# Fitting a nanobody to an acidic patch on a helix-turn-helix protein

How does a binder grip a surface crowded with carboxylates? That was the problem posed by this site on a helix-turn-helix type 11 domain-containing protein, where glutamates and aspartate surrounded a small nonpolar patch of methionine and isoleucines. Acidic side chains are comfortable in water, and a binder that covers them has to replace the interactions they give up. All the structures and outcomes here were computed predictions, and none was tested by experiment.

The target sequence: MKLKDKLTSLELRFFCFIPHGMEHPRPRKEFERVFGMSKRQVEKTVESLIHKGIPVCAIKEKDGGYFIPDNEEERQIGLRPNKSQIETTKKRIKAVESVDLNNFRAIAEDLRHG

The starting nanobody: AVQLQASGGGFVQPGGSLRLSCAASGFTFSSYSAGWFRQAPGKEREFVSAIYSYVTTSYYADSVKGRFTISRDNSKNTVYLQMNSLRAEDTATYYCARRPRRRSTSVNIDSSYDVWGQGTQVTVSS

This is the structural model for those sequences.
């Protein structure tokens, strides 16, 4: 099945509005304006494109936006926020999992009644 | 004239550290991205690291990730490469280069850099 057969007409137009290269990413607000979409609708469309195999990346800094990476360098930069979030989530899970709950129950009773 | 001057190379034992500097003259470095490359004798020049004018995330070759850190000081018009945990295979002439904020479709990353500095020698040996 060809990629264009998986995309709706709206998704194809949306994809065509995404610039190539990370140097001049297109802000989310321009997609909102051009397509008459809310923030959530833009994000949902981007997620749909990604799951259909379009490698939409983002620079999530001021003056950032969406882009299609031209090479591995750009892809890694565009994914860095996602990869960082994974590491943060892993640390949170590990911290919670490391607590001896039986021991903490006694500590919690002391904190509440102190 | 537009120039880049790399410095800070030297002789260091394995496990040691060096900080390279790339001072720019004739242009405002903060408007440009920058990269470090290296070339060992008899080998092709290879990419080491890049820092960008439009994103705070830096990029590193796999061989140096976790050991090298690229940074910049716009007040001194200078880019740095902090090299830690140095190994014999890091021995090379290190070059800094300037990259304009311009889309590049070349598979060769070197072609994205328009101004190159003279090299500074780094030798890692016991």
């Amino acid at each position: 099945m060809k990629l264009k057969d998986k995309l709706t007409s709206l998704e194809l137009r949306f994809f065509c509005f995404i610039p190539h290269g990370m140097e001049h990413p297109r802000p989310r607000k321009e997609f909102e304006r051009v397509f008459g979409m809310s923030k959530r609708q833009v994000e949902k469309t981007v997620e749909s494109l990604i799951h259909k195999g379009i490698p939409v990346c983002a620079i999530k800094e001021k003056d950032g936006g969406y882009f299609i990476p031209d090479n591995e360098e750009e892809r890694q930069i565009g994914l860095r926020p996602n990869k960082s979030q994974i590491e943060t989530t892993k640390k949170r899970i590990k911290a919670v999992e490391s607590v001896d709950l039986n021991n903490f129950r006694a500590i919690a009773e002391d904190l509440r009644h102190g | 004239a537009v120039q880049l001057q790399a410095s800070g190379g030297g002789f260091v034992q394995p496990g040691g550290s060096l900080r390279l500097s790339c001072a720019a003259s004739g242009f405002t470095f903060s408007s440009y991205s920058a990269g470090w490359f290296r070339q060992a004798p008899g080998k092709e020049r290879e990419f080491v690291s890049a820092i960008y004018s439009y994103v705070t995330t830096s990029y590193y070759a796999d061989s140096v990730k976790g050991r090298f850190t690229i940074s910049r000081d716009n007040s001194k018009n200078t880019v740095y490469l902090q090299m830690n945990s140095l190994r014999a295979e890091d021995t090379a002439t290190y070059y800094c280069a300037r990259r304009p904020r311009r889309r590049s479709t070349s598979v060769n990353i070197d072609s994205s850099y328009d101004v190159w500095g003279q090299g500074t020698q780094v030798t890692v040996s016991s």

Residues are numbered sequentially along each chain, with no antibody scheme. At the start, the nanobody's CDR2 loop lay across the target's Met22, Glu61 and the helix running from Glu73 to Arg80, while CDR3 brought arginines to Glu23, Asp70 and Glu73. Each candidate was made from the best design so far, the incumbent, and compared with it.

## The CDR3 arginines and the helix face

The first candidate carried R101L, and its predicted engagement with the target faded sharply. The binder's Arg101 had rested against target Glu23 and His24 and hydrogen-bonded to the Glu23 backbone. With leucine, no reliable binding arrangement emerged. Leucine's side chain is shorter and cannot donate a hydrogen bond, so it probably suited this polar loop poorly.

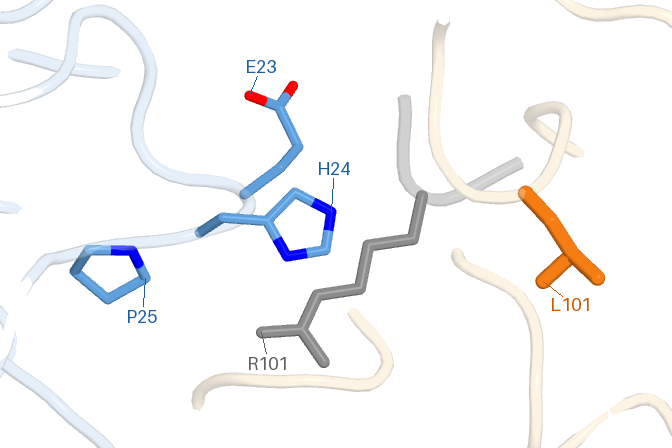
R101L is laid onto the earlier pose, with the old side chain in gray, the new one in orange, and target Glu23, His24 and Pro25 in blue. Each close-up shows one of several predicted models, with close polar atoms joined by dashes; only those that persist from model to model count as bonds in the text.

Next came Y59P with I109D, which together pushed predicted binding far downward. The binder's Tyr59 had covered target Glu73 and Gln76, while Ile109 only grazed Glu73. The mutant could not be placed with confidence. Proline removes the aromatic ring and restricts the backbone, and aspartate brings negative charge near a glutamate; either could have been responsible.

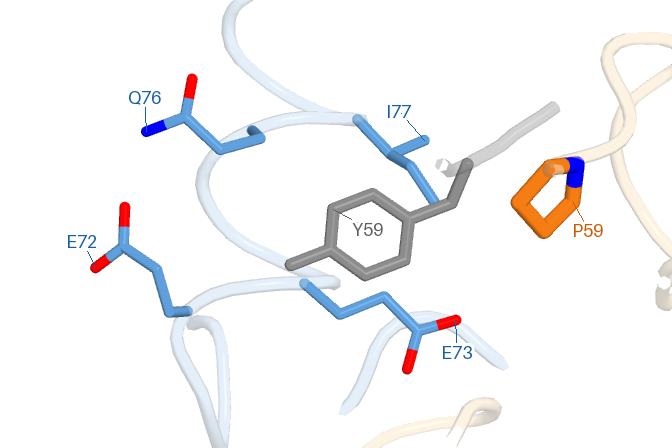
Y59P is shown with target Glu72, Glu73, Gln76 and Ile77.

The R103G mutant was expected to bind far less avidly than the incumbent. The binder's Arg103 had lain against target His20 and formed a salt bridge with Asp70. Glycine has no side chain to do either job and also makes a loop more flexible, which may explain why no convincing complex appeared.

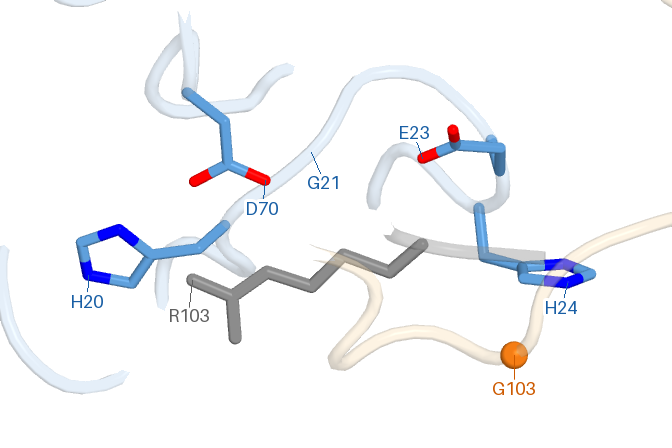
R103G is overlaid on the earlier pose near target His20, Gly21, Glu23, His24 and Asp70.

## CDR2 beside Arg80 and Glu61

With S58A, binding was predicted to be much poorer. The binder's Ser58 had hydrogen-bonded to target Arg80 through its backbone, something alanine could also do, yet the mutant's position on the target was uncertain. The contacts did not explain this; perhaps the serine hydroxyl helped to shape the loop.

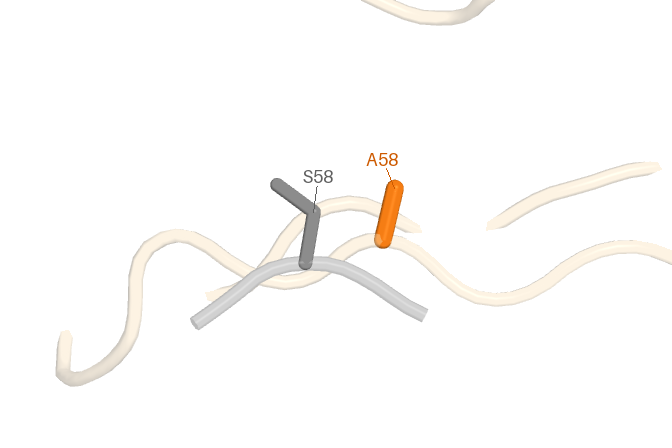
S58A is shown with no target residue close enough to draw.

T56D and S58T together left the modelled hold on the target far looser. The binder's Thr56 had hydrogen-bonded to target Glu61 through both backbone and side chain, and the double mutant found no dependable placement. An aspartate facing that glutamate would probably be repelled, but Ser58 changed too, so the blame could not be divided.

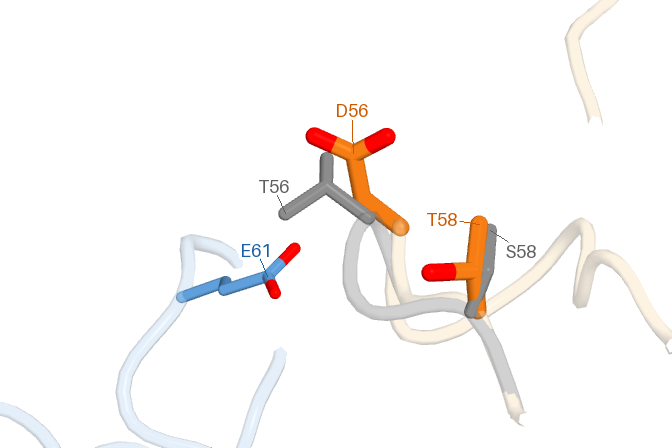
T56D and S58T are laid onto the earlier pose beside target Glu61.

## The loop from His20 to Pro25

With Y54R, binding was expected to decrease relative to the incumbent. The binder's Tyr54 had rested on target Met22 and Glu23. Arginine instead lay against Glu23 and Pro25 and hydrogen-bonded to the backbones of Glu23 and Asp63. The nanobody shifted, its Arg99 gaining a salt bridge to Glu74 while Arg101 traded its original contacts for a backbone hydrogen bond to His24. The new polar links apparently did not repay what was lost, including the contact with Met22.

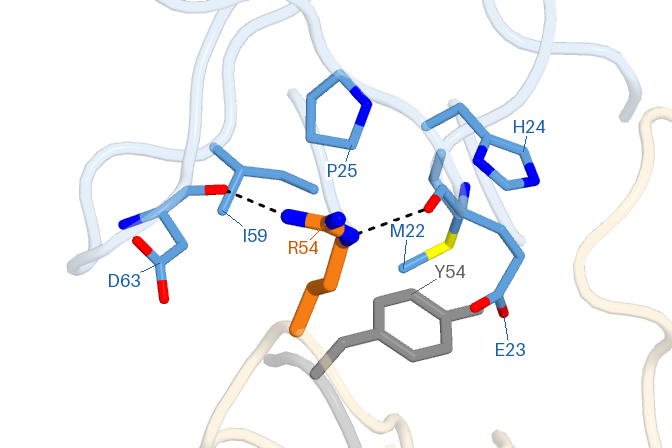
Y54R is shown among target Met22, Glu23, His24, Pro25, Ile59 and Asp63.

The R103K candidate's predicted engagement weakened. Lysine kept the positive charge but only brushed target His24, without arginine's contacts to His20 and Asp70. Elsewhere, the binder's Arg102 gained a backbone hydrogen bond to Glu23, and Val55 left Ile77. Alongside the glycine result, this suggested that arginine's reach and broad guanidinium group mattered beyond charge alone.

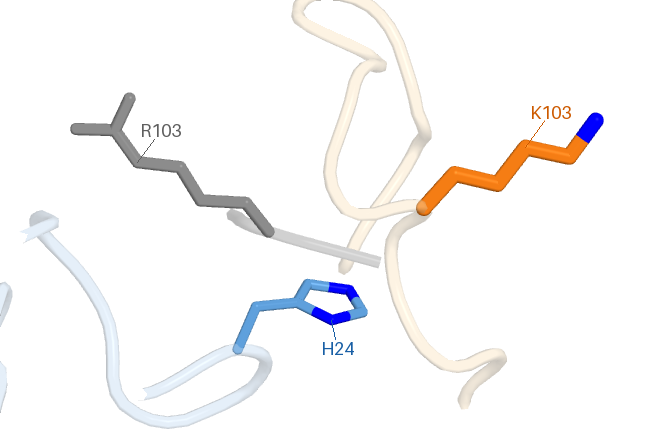
R103K is shown near target His24, with the old binder laid onto the new pose.

## The helix at Ile77 and Arg80

Basically, S58N drove predicted binding steeply downward. No trustworthy complex remained in which to look for the old backbone bond to target Arg80. Both a smaller side chain and a larger polar one had now failed at binder position 58, suggesting a specific need for serine that the contacts did not reveal.

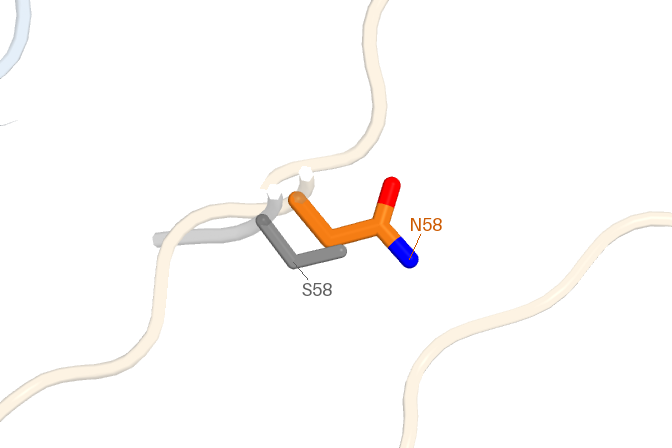
S58N appears without any target residue near enough to include.

The T57Y mutant was predicted to bind more avidly, and it became the incumbent. The binder's Thr57 had touched only target Arg80. Tyrosine spread across Glu61, Ile77 and Arg80 and hydrogen-bonded to the Ile77 backbone, so a broad ring with a polar tip seemed to suit this spot. Nearby, the binder's Tyr54 gained contacts with Glu23 and Ile59, and Tyr59 reached Ile77, although Val55 lost Ile77 and Arg101 no longer leaned on His24.

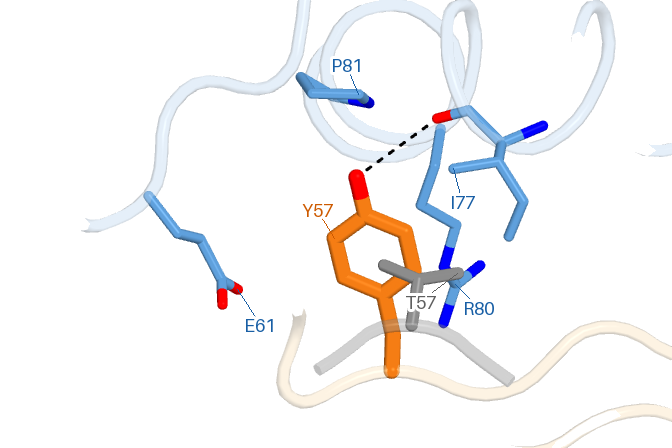
T57Y is shown with target Glu61, Ile77, Arg80 and Pro81.

## Met22 and Glu23

When S53R was added, binding was predicted to be poorer. The binder's Ser53 had made no steady contact, whereas arginine formed a salt bridge with target Glu23 and a hydrogen bond to its backbone. But the binder's Arg101 lost those same interactions. One arginine seemed merely to have displaced another, and a new contact between Arg99 and target Met22 was evidently not enough.

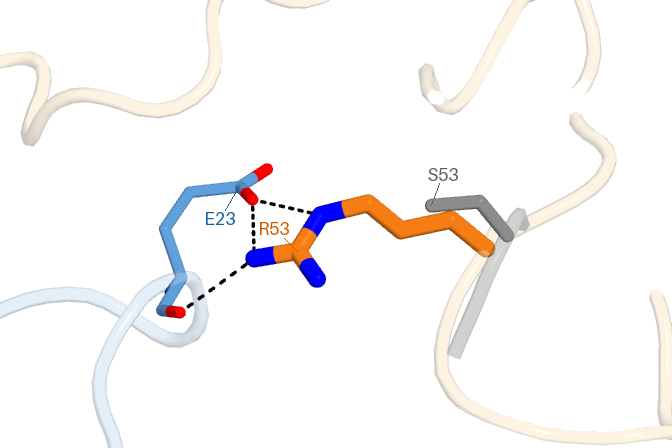
S53R is shown beside target Glu23.

S53R combined with Y54M left the computed hold tighter, and both mutations were carried forward. The binder's Arg53 again took over target Glu23 from Arg101. Met54 kept tyrosine's contacts with Met22, Glu23 and Ile59, minus the hydrogen bond to Glu23. In CDR3, Ser106 gained a backbone hydrogen bond to target Asn71, and Arg103 eased off Asp70.

Since S53R alone had lost, Y54M made the difference in this setting, perhaps because a flexible methionine accommodated the neighboring arginine better than a rigid ring. Y54M was never tried by itself.

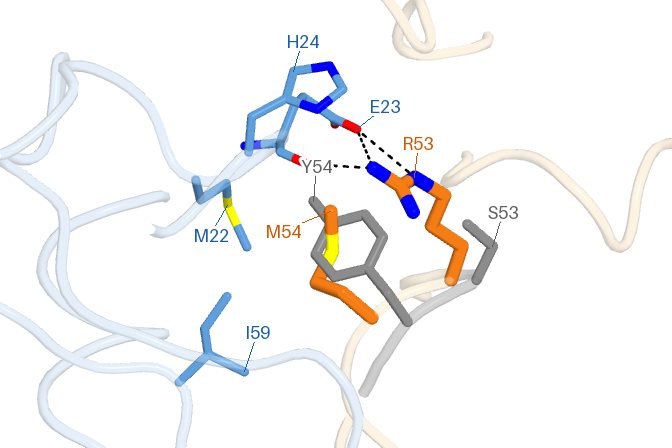
S53R and Y54M are shown with target Met22, Glu23, His24 and Ile59.

## Along the helix from Arg80 to Glu73

With Y57I, expected binding fell below that of the new incumbent. Isoleucine still lay against target Ile77 and Arg80, but it could not supply tyrosine's hydrogen bond to the Ile77 backbone, and the binder's Ser58 lost its bond to Arg80. Nonpolar contact was apparently only part of tyrosine's contribution.

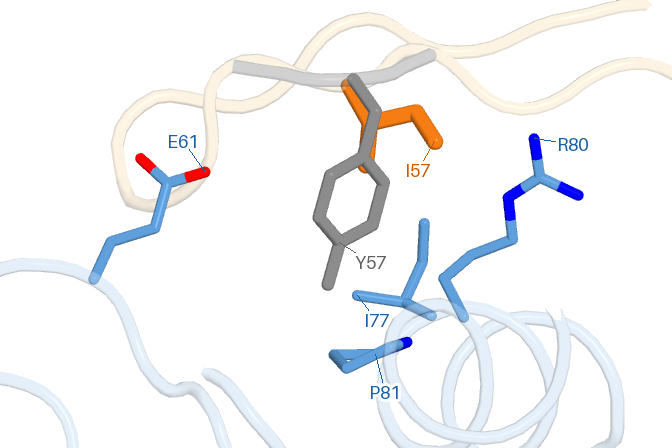
Y57I is shown against target Glu61, Ile77, Arg80 and Pro81.

The R99N candidate's modelled engagement dropped severely. By now the binder's Arg99 touched target Met22 and formed salt bridges with Glu23, Glu73 and Glu74, linking the loop to the helix. Asparagine, short and neutral, presumably could neither span these acids nor offset their charge, and the complex could not be predicted reliably.

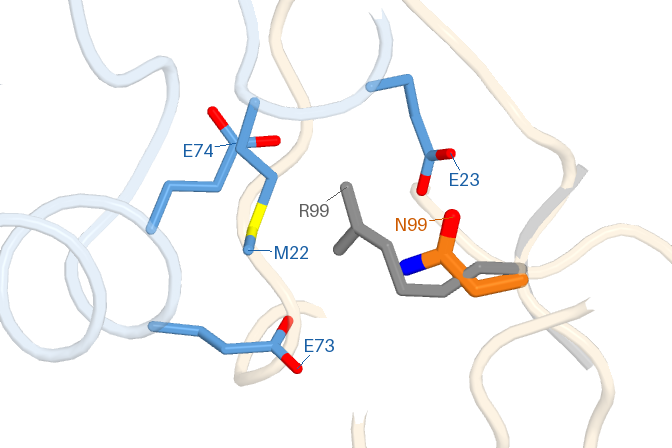
R99N is laid onto the earlier pose among target Met22, Glu23, Glu73 and Glu74.

## CDR3 and the Asp70 edge

S104R pushed predicted binding downward. The binder's Ser104 had skimmed target Gly21 and Asp70, and arginine likewise only skimmed Asp70, forming no salt bridge. These contacts offered no clear cause for the loss, but simply putting positive charge near an acid had not helped.

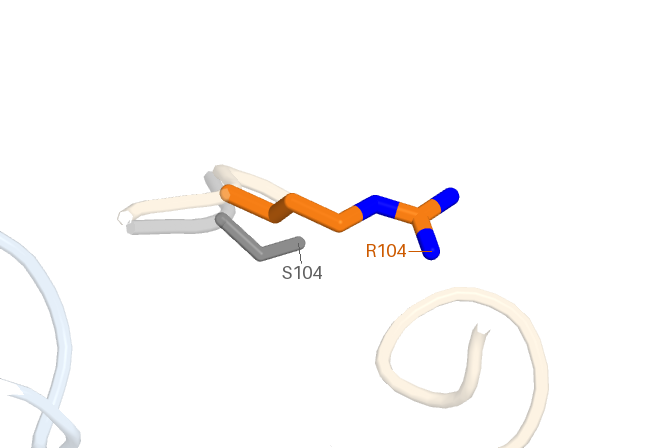
S104R is shown with no target residue within drawing distance.

The P100A mutant was expected to bind more avidly than the incumbent, and replaced it. Proline and alanine alike hardly touched target Glu23, so the changes lay elsewhere. The binder's Arg99 settled against Glu74, and Arg103 regained close contact and a salt bridge with Asp70, while Ser106 lost its bond to Asn71. Releasing proline's backbone constraint may have let CDR3 position its arginines better.

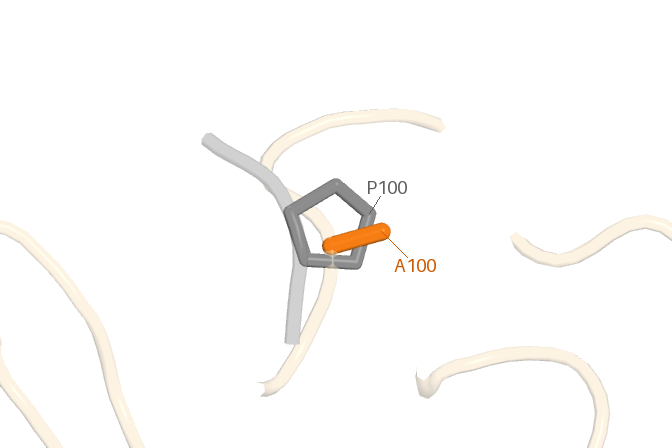
P100A is shown with no target residue near enough to appear.

With S104A, predicted binding was comparable, and the incumbent kept its serine. The binder's Ser104 now rested against target Asp70, and alanine did the same. The hydroxyl therefore seemed dispensable, and the earlier arginine result suggested that small size mattered more.

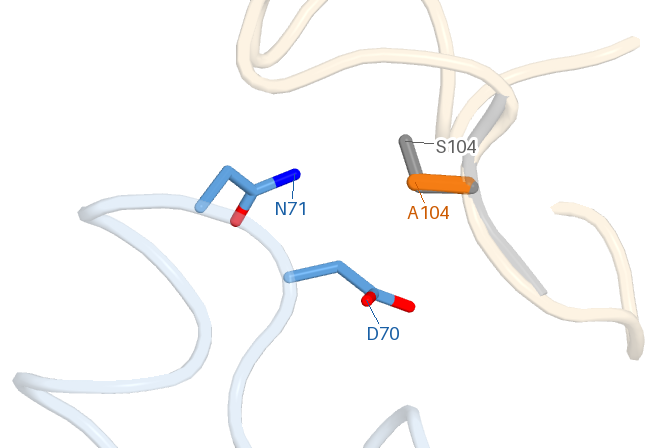
S104A is shown beside target Asp70 and Asn71.

## Ile59 and the surrounding glutamates

V55K left the predicted hold much looser than the incumbent's. The binder's Val55 had nestled against target Ile59 and Glu61, but lysine found no lasting partner. Its neighbors suffered too: Met54 came off target Met22 and Glu23, and Thr56 lost its backbone bond to Glu61. New contacts from Tyr57 to Glu61 and Arg101 to Glu23 did not compensate. Compact valine probably helped to seat this whole stretch of CDR2.

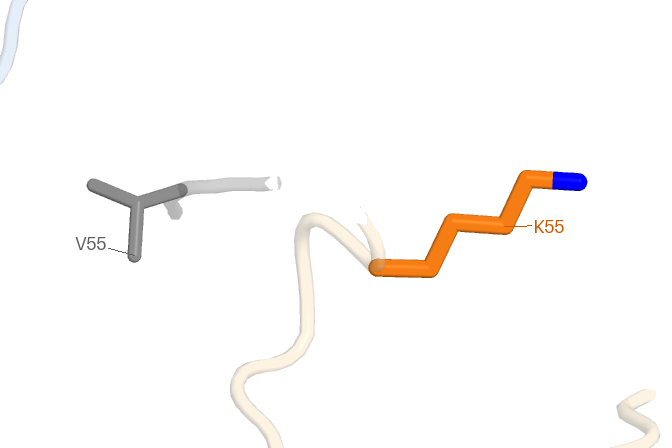
V55K is shown with the old binder laid onto the new pose and no target residue close enough to draw.

With R99E, binding was expected to decrease greatly. The mutation put a negative charge where the binder's arginine had bridged target Glu23, Glu73 and Glu74, and no credible bound arrangement resulted. Repulsion was plausible, though neutral asparagine had also failed, so losing the arginine may have been sufficient.

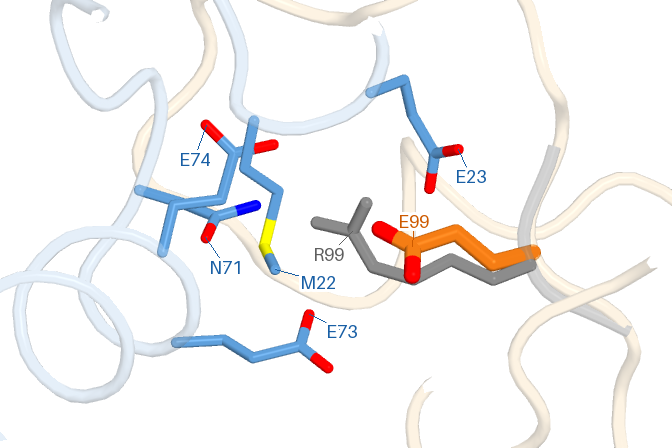
R99E is overlaid on the earlier pose with target Met22, Glu23, Asn71, Glu73 and Glu74.

## The whole interface

The best design carried S53R, Y54M, T57Y and P100A. It was predicted to bind far better than the starting nanobody, with a confidently modelled interface.

Its sequence: AVQLQASGGGFVQPGGSLRLSCAASGFTFSSYSAGWFRQAPGKEREFVSAIYRMVTYSYYADSVKGRFTISRDNSKNTVYLQMNSLRAEDTATYYCARRARRRSTSVNIDSSYDVWGQGTQVTVSS

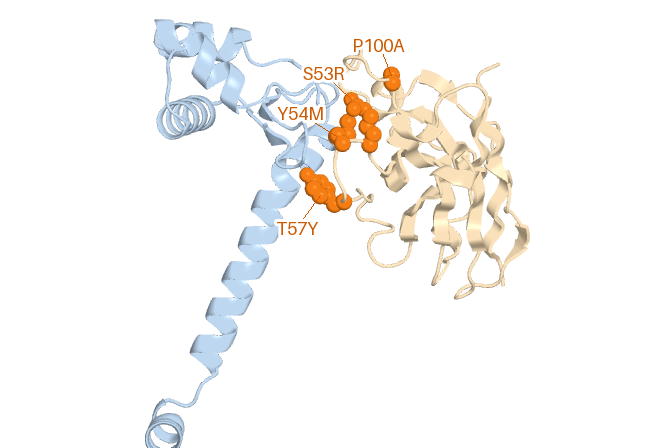
The final complex shows the target in pale blue and the binder in pale orange, with the side chains changed by S53R, Y54M, T57Y and P100A as orange spheres.

So what did this target want? The predictions favored well-placed binder arginines: Arg99 among target Glu23, Glu73 and Glu74, and Arg103 at His20 and Asp70, where even lysine fell short. Arg101 mattered in the starting design, and Arg53 took over its role at Glu23 profitably only alongside Met54. Alanine was preferred to proline at 100, and a small residue sufficed at 104.

In CDR2, they favored nonpolar side chains at 54 and 55, against target Met22 and Ile59, and tyrosine at 57 to cover Ile77 and bond to its backbone. Ser58 was best left alone. The binder's Tyr52, Thr56 and Tyr59 also carried contacts, at target Glu73, Glu61 and Gln76 respectively, though none was tested singly. The changes to avoid were stripping out the engaged arginines, setting acids opposite the target's acids, and adding positive charge where it had no steady partner or displaced a snug nonpolar contact.